# Redesigning a minibinder against a DUF7683 domain-containing protein

The target was a DUF7683 domain-containing protein from Streptomycetaceae.

Target sequence: MPPDDLNMVWRISAFRGDHSLHSELPIGKDQLAKLREVVAPDPDDPWYMFSYPVPLDVWSKVNEILHCGPPDPDLEYFISGYAADR

Starting binder: SILKGEILFQYETENGVRFILKVGDKYMSVYFDKEDIDEETWKKIKEGRVKKITFRIDLKTPRYELLSVED

Predicted structure:
């Protein structure tokens, strides 16, 4: 179980078909709590330590939480948690 | 835990590199600090020559440690 520590960051990241990063946005703890009901993490990973693809069929709810705009169907979107940089 | 993953996506950050990996049937996002990667391995990563990595994850901190890379 990941720790509830101060050094984690969460992001939604979009990747192009050539596997390069198109864009990413930070996700705050309050937003993450709301996202649990839309893009639920695995039960043994409550802090999104795995990466989770974001299906387009839930995008209106994701956009309400993250204010990320309309989806680009040519991009692949993931919600991920990372240990923060030192 | 020691895991092996296939690199699906990578990008350089100010202080290191992030990967999105396929680990078994799951995706995982990991970060490695450039200071902790030897120069030869870092060059391979930057040149896009690495396909798979073996790494250790410590869930308590959390922290990632790169153990080896494969072309």
């Amino acid at each position: 179980m990941p720790p509830d520590d101060l050094n984690m960051v969460w992001r939604i990241s979009a990747f192009r078909g050539d596997h390069s990063l198109h864009s990413e946005l930070p996700i705050g703890k309050d937003q993450l709590a709301k996202l649990r009901e839309v893009v639920a993490p695995d039960p043994d990973d409550p802090w999104y330590m795995f990466s989770y693809p974001v299906p387009l069929d839930v995008w209106s709810k994701v956009n309400e939480i993250l204010h990320c705009g309309p989806p680009d169907p040519d991009l692949e979107y993931f919600i991920s948690g990372y240990a923060a940089d030192r | 835990s020691i895991l092996k993953g296939e690199i699906l996506f990578q990008y350089e950050t100010e202080n290191g590199v992030r990967f999105i990996l396929k680990v078994g049937d799951k995706y995982m996002s990991v970060y490695f600090d450039k200071e902790d990667i030897d120069e030869e391995t870092w060059k391979k990563i930057k040149e896009g020559r690495v396909k798979k990595i073996t790494f250790r994850i410590d869930l308590k901190t959390p922290r990632y440690e790169l153990l080896s890379v494969e072309d």

All structures and binding effects described here were predicted by a model, so experiments might show something different.

## Strands 2 and 3 and their surroundings

The first variant, R18V/L59I/Y64I, left predicted affinity about where it started. Valine removed the positive charge that binder R18 held near target R11 and still rested against target Y82. However, I64 lost the tyrosine's packing and hydrogen bond to the backbone of target A83, and I59 made no lasting contact. A gain and a loss may have cancelled. The starting design remained the running best.

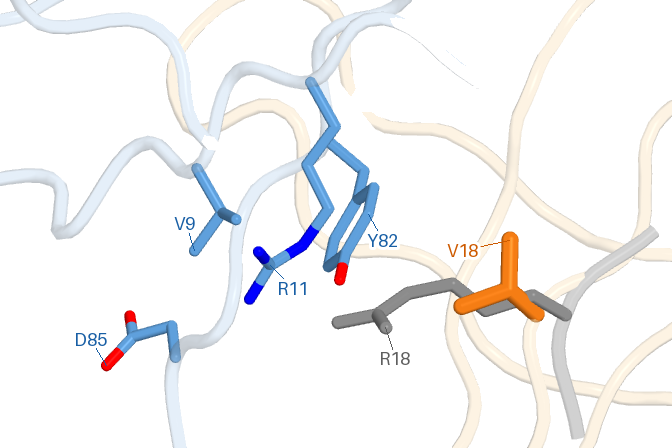
R18V beside target V9, R11, Y82 and D85, with the old side chain in gray, the new one in orange and target residues in blue. Throughout, dashed lines are the polar contacts of just the one model drawn; the text follows the consensus of the predictions, so the two can differ.

K26N/Y27N was computed to be unfavorable, and the binder could no longer be placed reliably. Binder K26 had formed a salt bridge with target D42 and leaned on target F50, while Y27 had covered target S51, P53 and F78. Short, neutral asparagines probably could supply neither the charge nor the nonpolar surface.

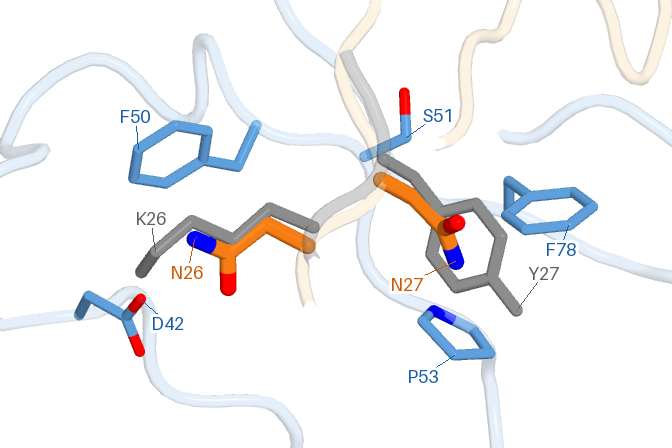
Y27N and K26N with target D42, F50, S51, P53 and F78.

With I20S/M28W/Y31K, the modelled interface deteriorated, leaving no trustworthy arrangement to inspect. Binder I20 had sat against target F15 and F78, M28 against target F50, and Y31 against target D85. Serine offers little to aromatic rings and tryptophan may have been too bulky, but the effects could not be separated.

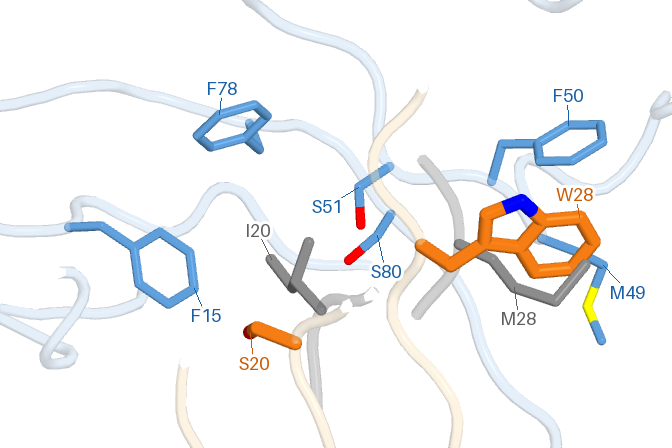
M28W and I20S among target F15, M49, F50, S51, F78 and S80.

## Strand 1 and the loop around position 59

L8F/I57A/L59V was expected to reduce affinity, and its binding geometry was uncertain. Binder L8 had hydrogen bonded to target H19 through its backbone, while I57 and L59 had only grazed target M49. These contacts explain little, although trimming two hydrophobic side chains could have loosened the binder's own fold.

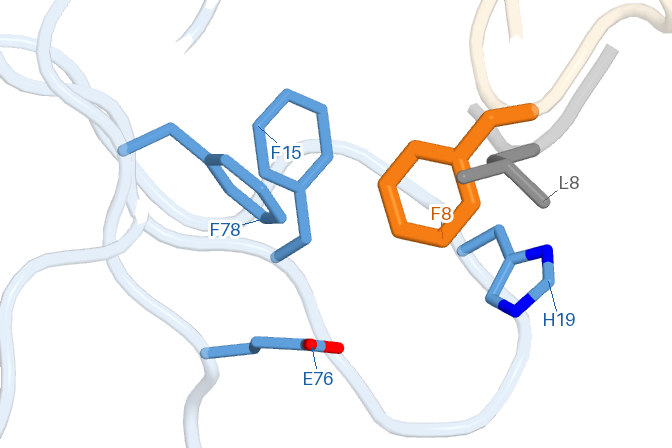
L8F near target F15, H19, E76 and F78.

The variant L8H/F9L/K26R was predicted to bind more weakly and settled into no convincing position. The ring of binder F9 had lain against target F15, H19, E76 and F78, a patch that leucine might fill less well. The accompanying changes kept that from being a firm conclusion.

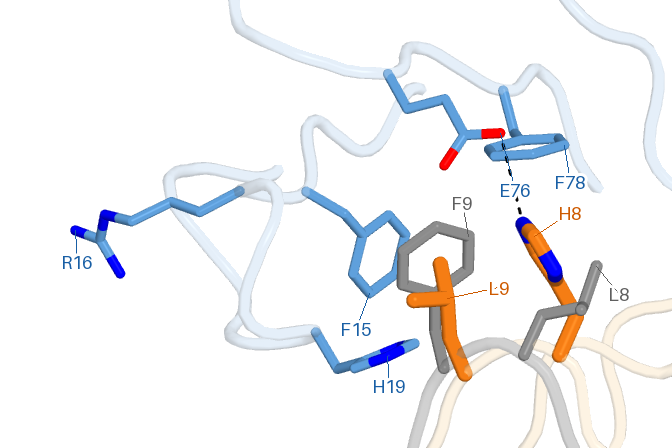
F9L and L8H with target F15, R16, H19, E76 and F78.

S1E/I53L/L59P was computed to be roughly neutral. Binder positions 1 and 53 had no persistent contact before or after, and proline gave up only a faint touch on target M49. Binder Y64 also came away from target A83, which suggests that this contact was dispensable in the starting design.

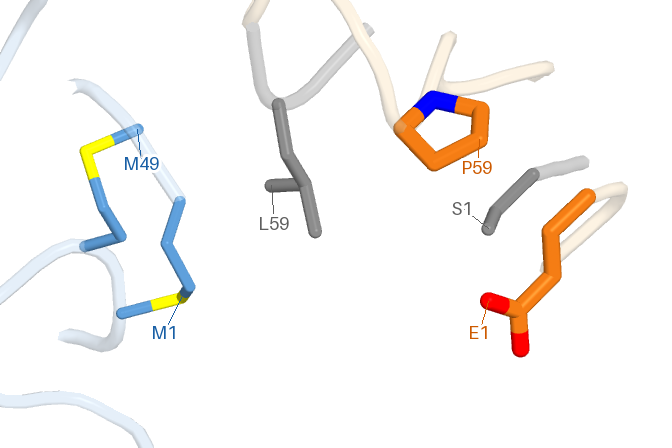
L59P and S1E with target M1 and M49.

For L8Y/Y11R/K26I, predicted affinity hardly moved, although the binder shifted. R11 on the binder lost the tyrosine's contacts with target F15, L21 and E24. I26 exchanged the salt bridge to target D42 for packing against target S51 and F78, and Y8 lay against target H19. The new packing may have offset the losses, but the variant was not kept.

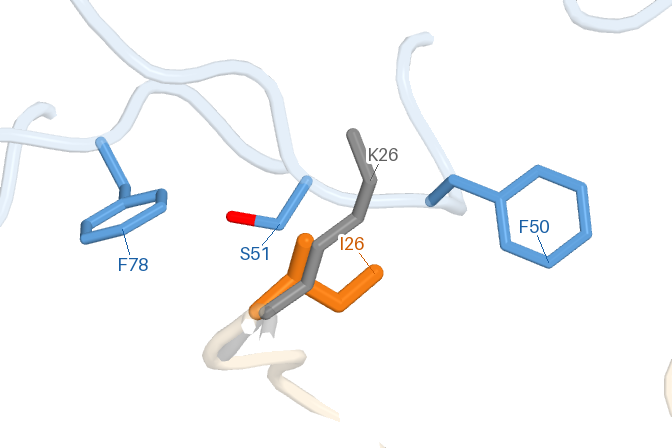
K26I with target F50, S51 and F78, the old binder laid onto the new pose.

Y11F/M28Y/Y64W was computed to be unfavorable and gave no dependable complex. Phenylalanine lacks the hydroxyl through which binder Y11 had bonded to target E24. The other changes put larger side chains where the binder had met target F50 and A83. Lost hydrogen bonding and crowding were both plausible causes.

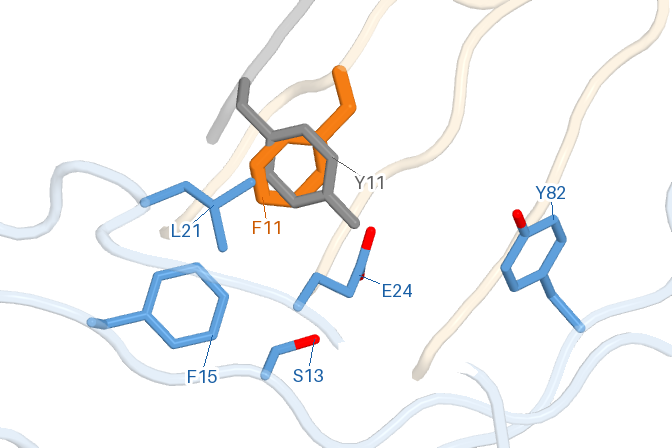
Y11F among target S13, F15, L21, E24 and Y82.

G48K/L59P left the modelled interface about as good as before, in a shifted position. Binder K48 only brushed target D18, and P59 had no stable partner. As in the earlier proline variant, binder Y64 let go of target A83 at no evident net cost.

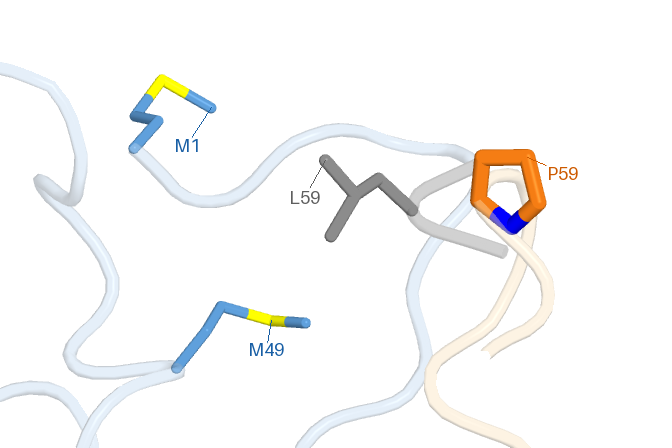
L59P beside target M1 and M49.

D36R/K60R had no appreciable effect on predicted binding. Neither binder loop position held a steady contact with the target before or after, which probably explains why even a charge reversal was tolerated.

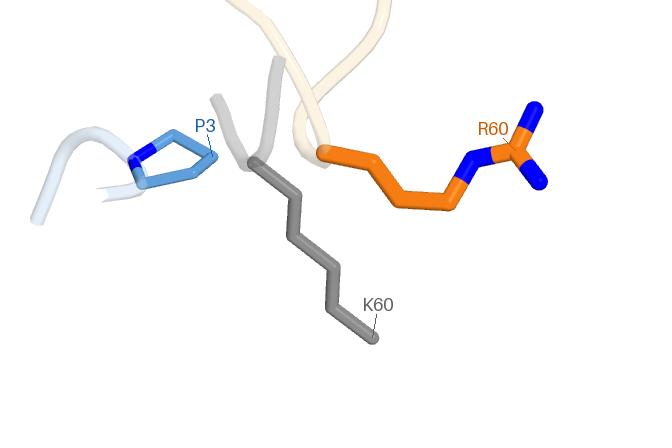
K60R with target P3.

## The surfaces facing target F78 and F50

R18G/Y27E was expected to reduce affinity, and no clear binding mode emerged. Glycine removed the binder side chain that had rested on target Y82, and it also tends to destabilize strands. Glutamate put a charge where binder Y27 had met the nonpolar rings of target P53 and F78. Either change could have been responsible.

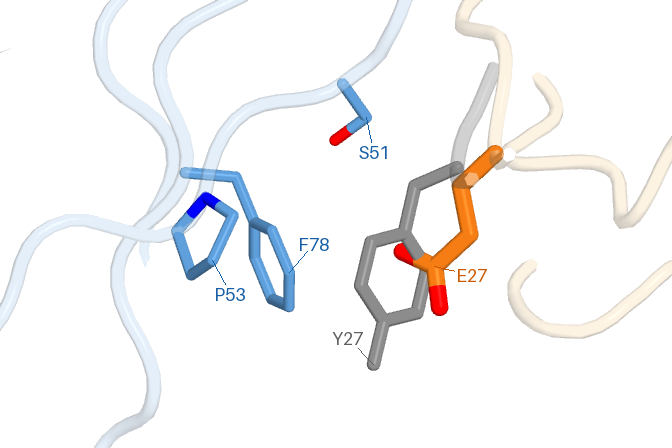
Y27E facing target S51, P53 and F78.

With F9Y/Q10R, predicted affinity was essentially unchanged. Binder Y9 kept the phenylalanine's packing and added a hydrogen bond to target E76, while position 10 still only skimmed target H19. The new bond may have merely repaid the cost of taking polar groups out of water. The starting design was still the running best.

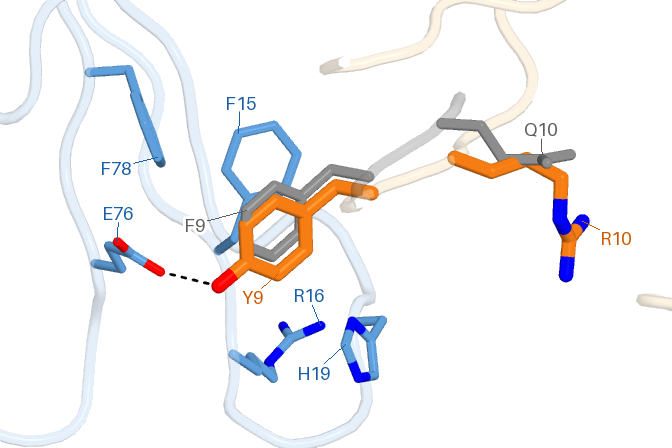
F9Y and Q10R near target F15, R16, H19, E76 and F78.

K26R/L59F was predicted to bind far more tightly and became the running best. Where lysine had paired with target D42 alone, the broader charged group of R26 bridged both target D42 and D44 while staying against target F50. Binder F59 lay against target M49 and F50, turning leucine's glancing contact into hydrophobic packing. Nearby, binder T61 gained a backbone hydrogen bond with target N7.

Both changes suited this area, where acidic residues border a nonpolar patch, but neither was tested alone. K26R had also appeared in the unfavorable L8H/F9L/K26R, so it did not guarantee a gain.

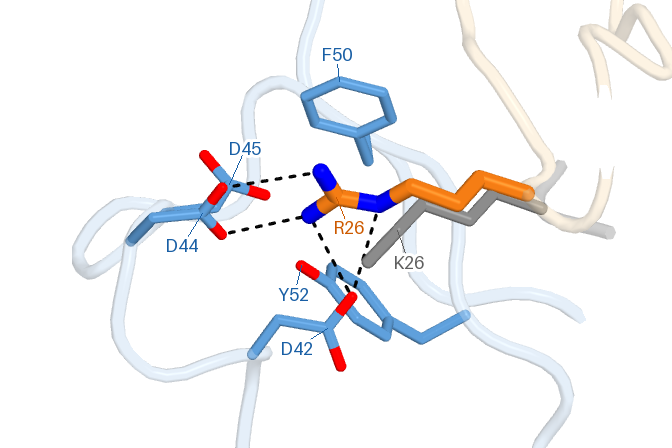
K26R with target D42, D44, D45, F50 and Y52.

On this new background, Y11F/T13D made the modelled interface deteriorate. Binder F11 only grazed target L21, and position 13 had no steady contact as either residue. The binder shifted, L8 lost its backbone bond to target H19, and F9 slid from target F15 and H19 to target S20 and L21. The tyrosine hydroxyl may have helped position strand 1, though the added charge could also have mattered.

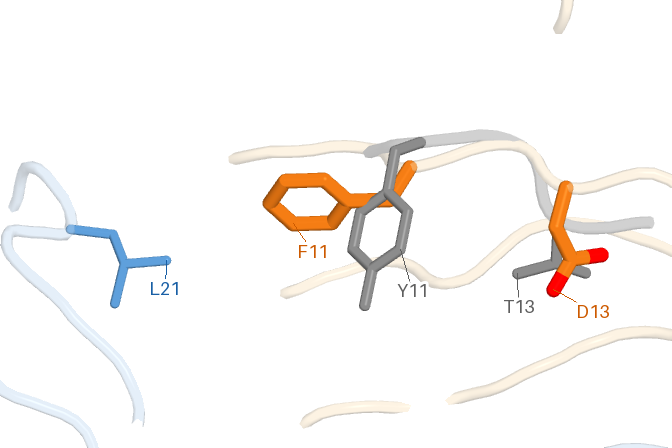
Y11F and T13D with target L21, the old binder superposed on the new pose.

R18L/R26P was computed to be strongly unfavorable. Binder L18 still reached target Y82 but lost the salt bridge that R18 made to target E24 in the running best. P26 gave up the bridges to target D42 and D44 and scarcely met target F50 and S51. Proline also lacks a backbone NH and fits strands poorly, which may have contributed to the accompanying shift of the binder.

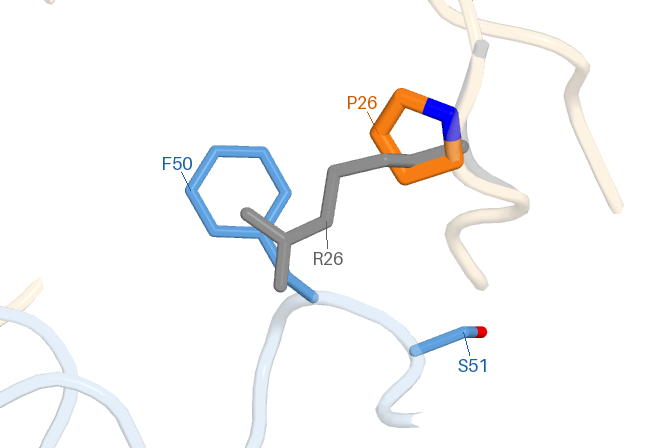
R26P with target F50 and S51, the old binder overlaid on the new pose.

A large reduction in affinity was expected from R26K/F59K. Binder K26 retained target D42 and F50 but lost target D44, while K59 made no lasting contact where phenylalanine had covered target M49 and F50. This supported the importance of the pair, again without showing which position mattered more. R26 and F59 stayed in the running best.

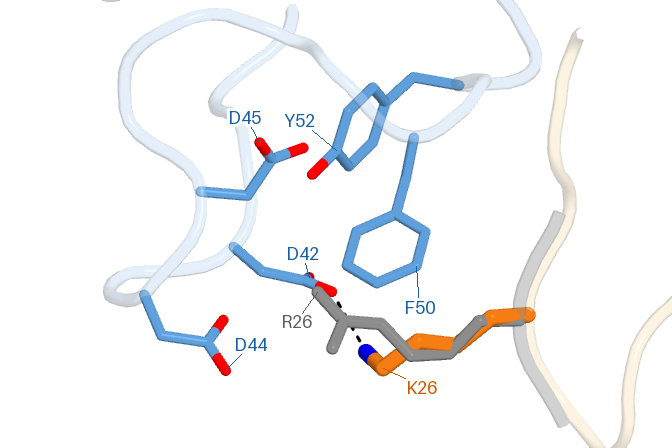
R26K beside target D42, D44, D45, F50 and Y52.

## The middle of strand 3 and the binder's first hairpin

With S29I/D33N/E35D the modelled interface improved, and all three changes joined the running best. Binder S29 had hydrogen bonded to the backbone of target M49 and G81. Isoleucine gave up those bonds, kept the packing against target S80 and Y82, and also reached target F15. N33 only brushed target R86, and D35 had no stable partner.

A branched hydrophobic residue suits both a strand and aromatic neighbors, so S29I was the likeliest contributor, although it was not isolated. The binder also shifted, with F9 leaving target F15 and F78 for target S20, and Y11 bonding to the backbone of target L21.

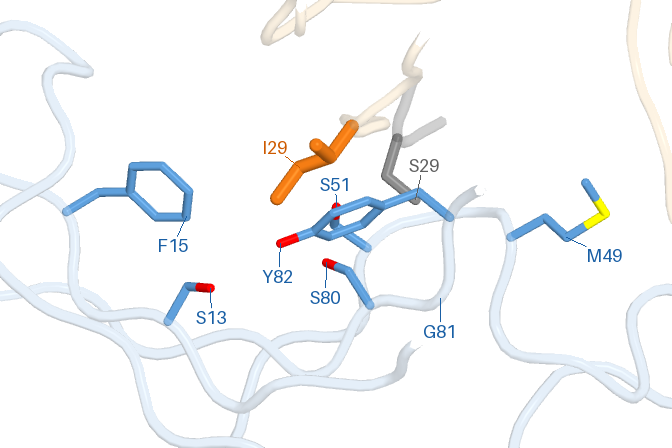
S29I among target S13, F15, M49, S51, S80, G81 and Y82.

F9E/Y27F was predicted to bind much more weakly. Binder E9 replaced packing against target S20 with a hydrogen bond to the backbone of target L21, and binder M28 lost target M49. F27 still lay against target H19 and F78 and added target F15. Since that ring stayed engaged, suspicion fell mainly on exchanging an aromatic residue for a charged one at position 9.

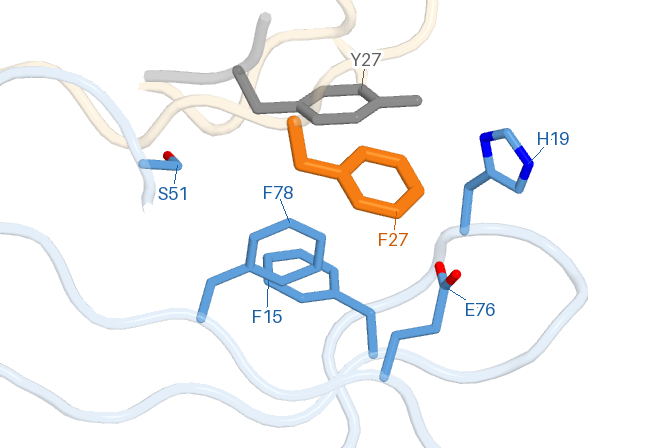
Y27F with target F15, H19, S51, E76 and F78.

T13D/Y27F was computed to be unfavorable. Binder F27 preserved the tyrosine's contacts, but D13 lost the threonine's packing and hydrogen bond with target D85. Binder E14 and N15 lost their backbone bonds to that aspartate too, and N15 left target R86. Repulsion between the two aspartates may have displaced the loop, although a cost from Y27F could not be excluded.

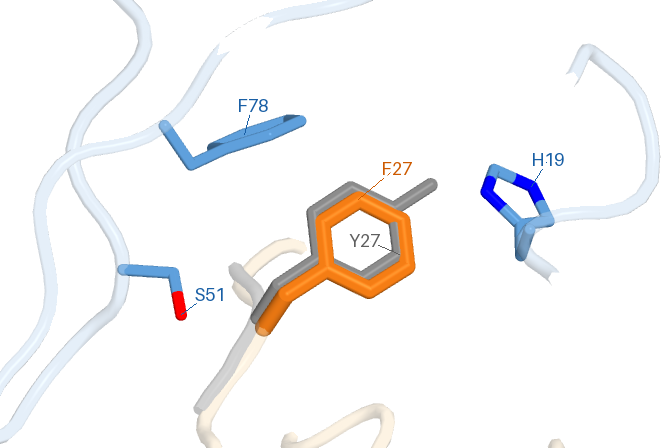
Y27F beside target H19, S51 and F78.

## The interface as a whole

The best design overall carried K26R/S29I/D33N/E35D/L59F. It was predicted to bind far more tightly than the start, with a confidently modelled interface.

Final binder: SILKGEILFQYETENGVRFILKVGDRYMIVYFNKDDIDEETWKKIKEGRVKKITFRIDFKTPRYELLSVED

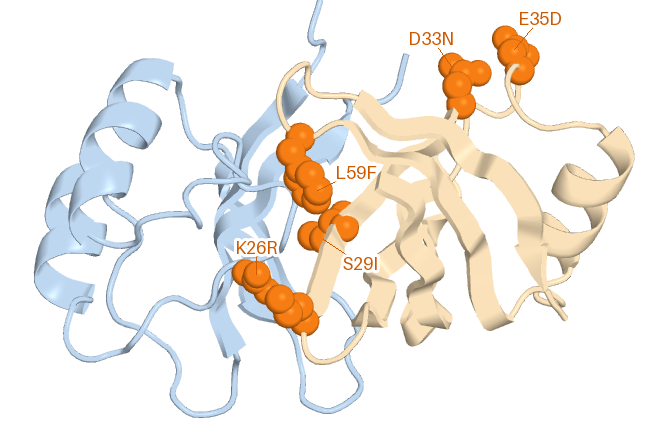
The final complex, with the target in pale blue, the binder in pale orange and side chains that differ from the start as orange spheres.

The predictions most clearly favored arginine at binder position 26 together with phenylalanine at 59, pairing a positive charge near target D42 with a ring over target M49 and F50. Along strand 3, they favored keeping aromatic Y27 against target F78, its backbone paired with target S51, and placing hydrophobic I29 against target F15 and Y82. Binder I20 and M28 supplied further nonpolar packing. Toward the N-terminus, the preferred design kept an aromatic residue at 9, tyrosine at 11 and a neutral hydrogen bond donor, T13, beside target D85.

Because the changes came in groups, the things to avoid are inferences. The predictions disfavored variants with proline or asparagine at binder position 26, asparagine or glutamate at 27, serine at 20, lysine at 59, phenylalanine at 11, or an acidic residue at 9 or 13. Overall, they favored hydrophobic cover for the target's aromatic and methionine side chains, bordered by positive or neutral polar partners for its aspartates.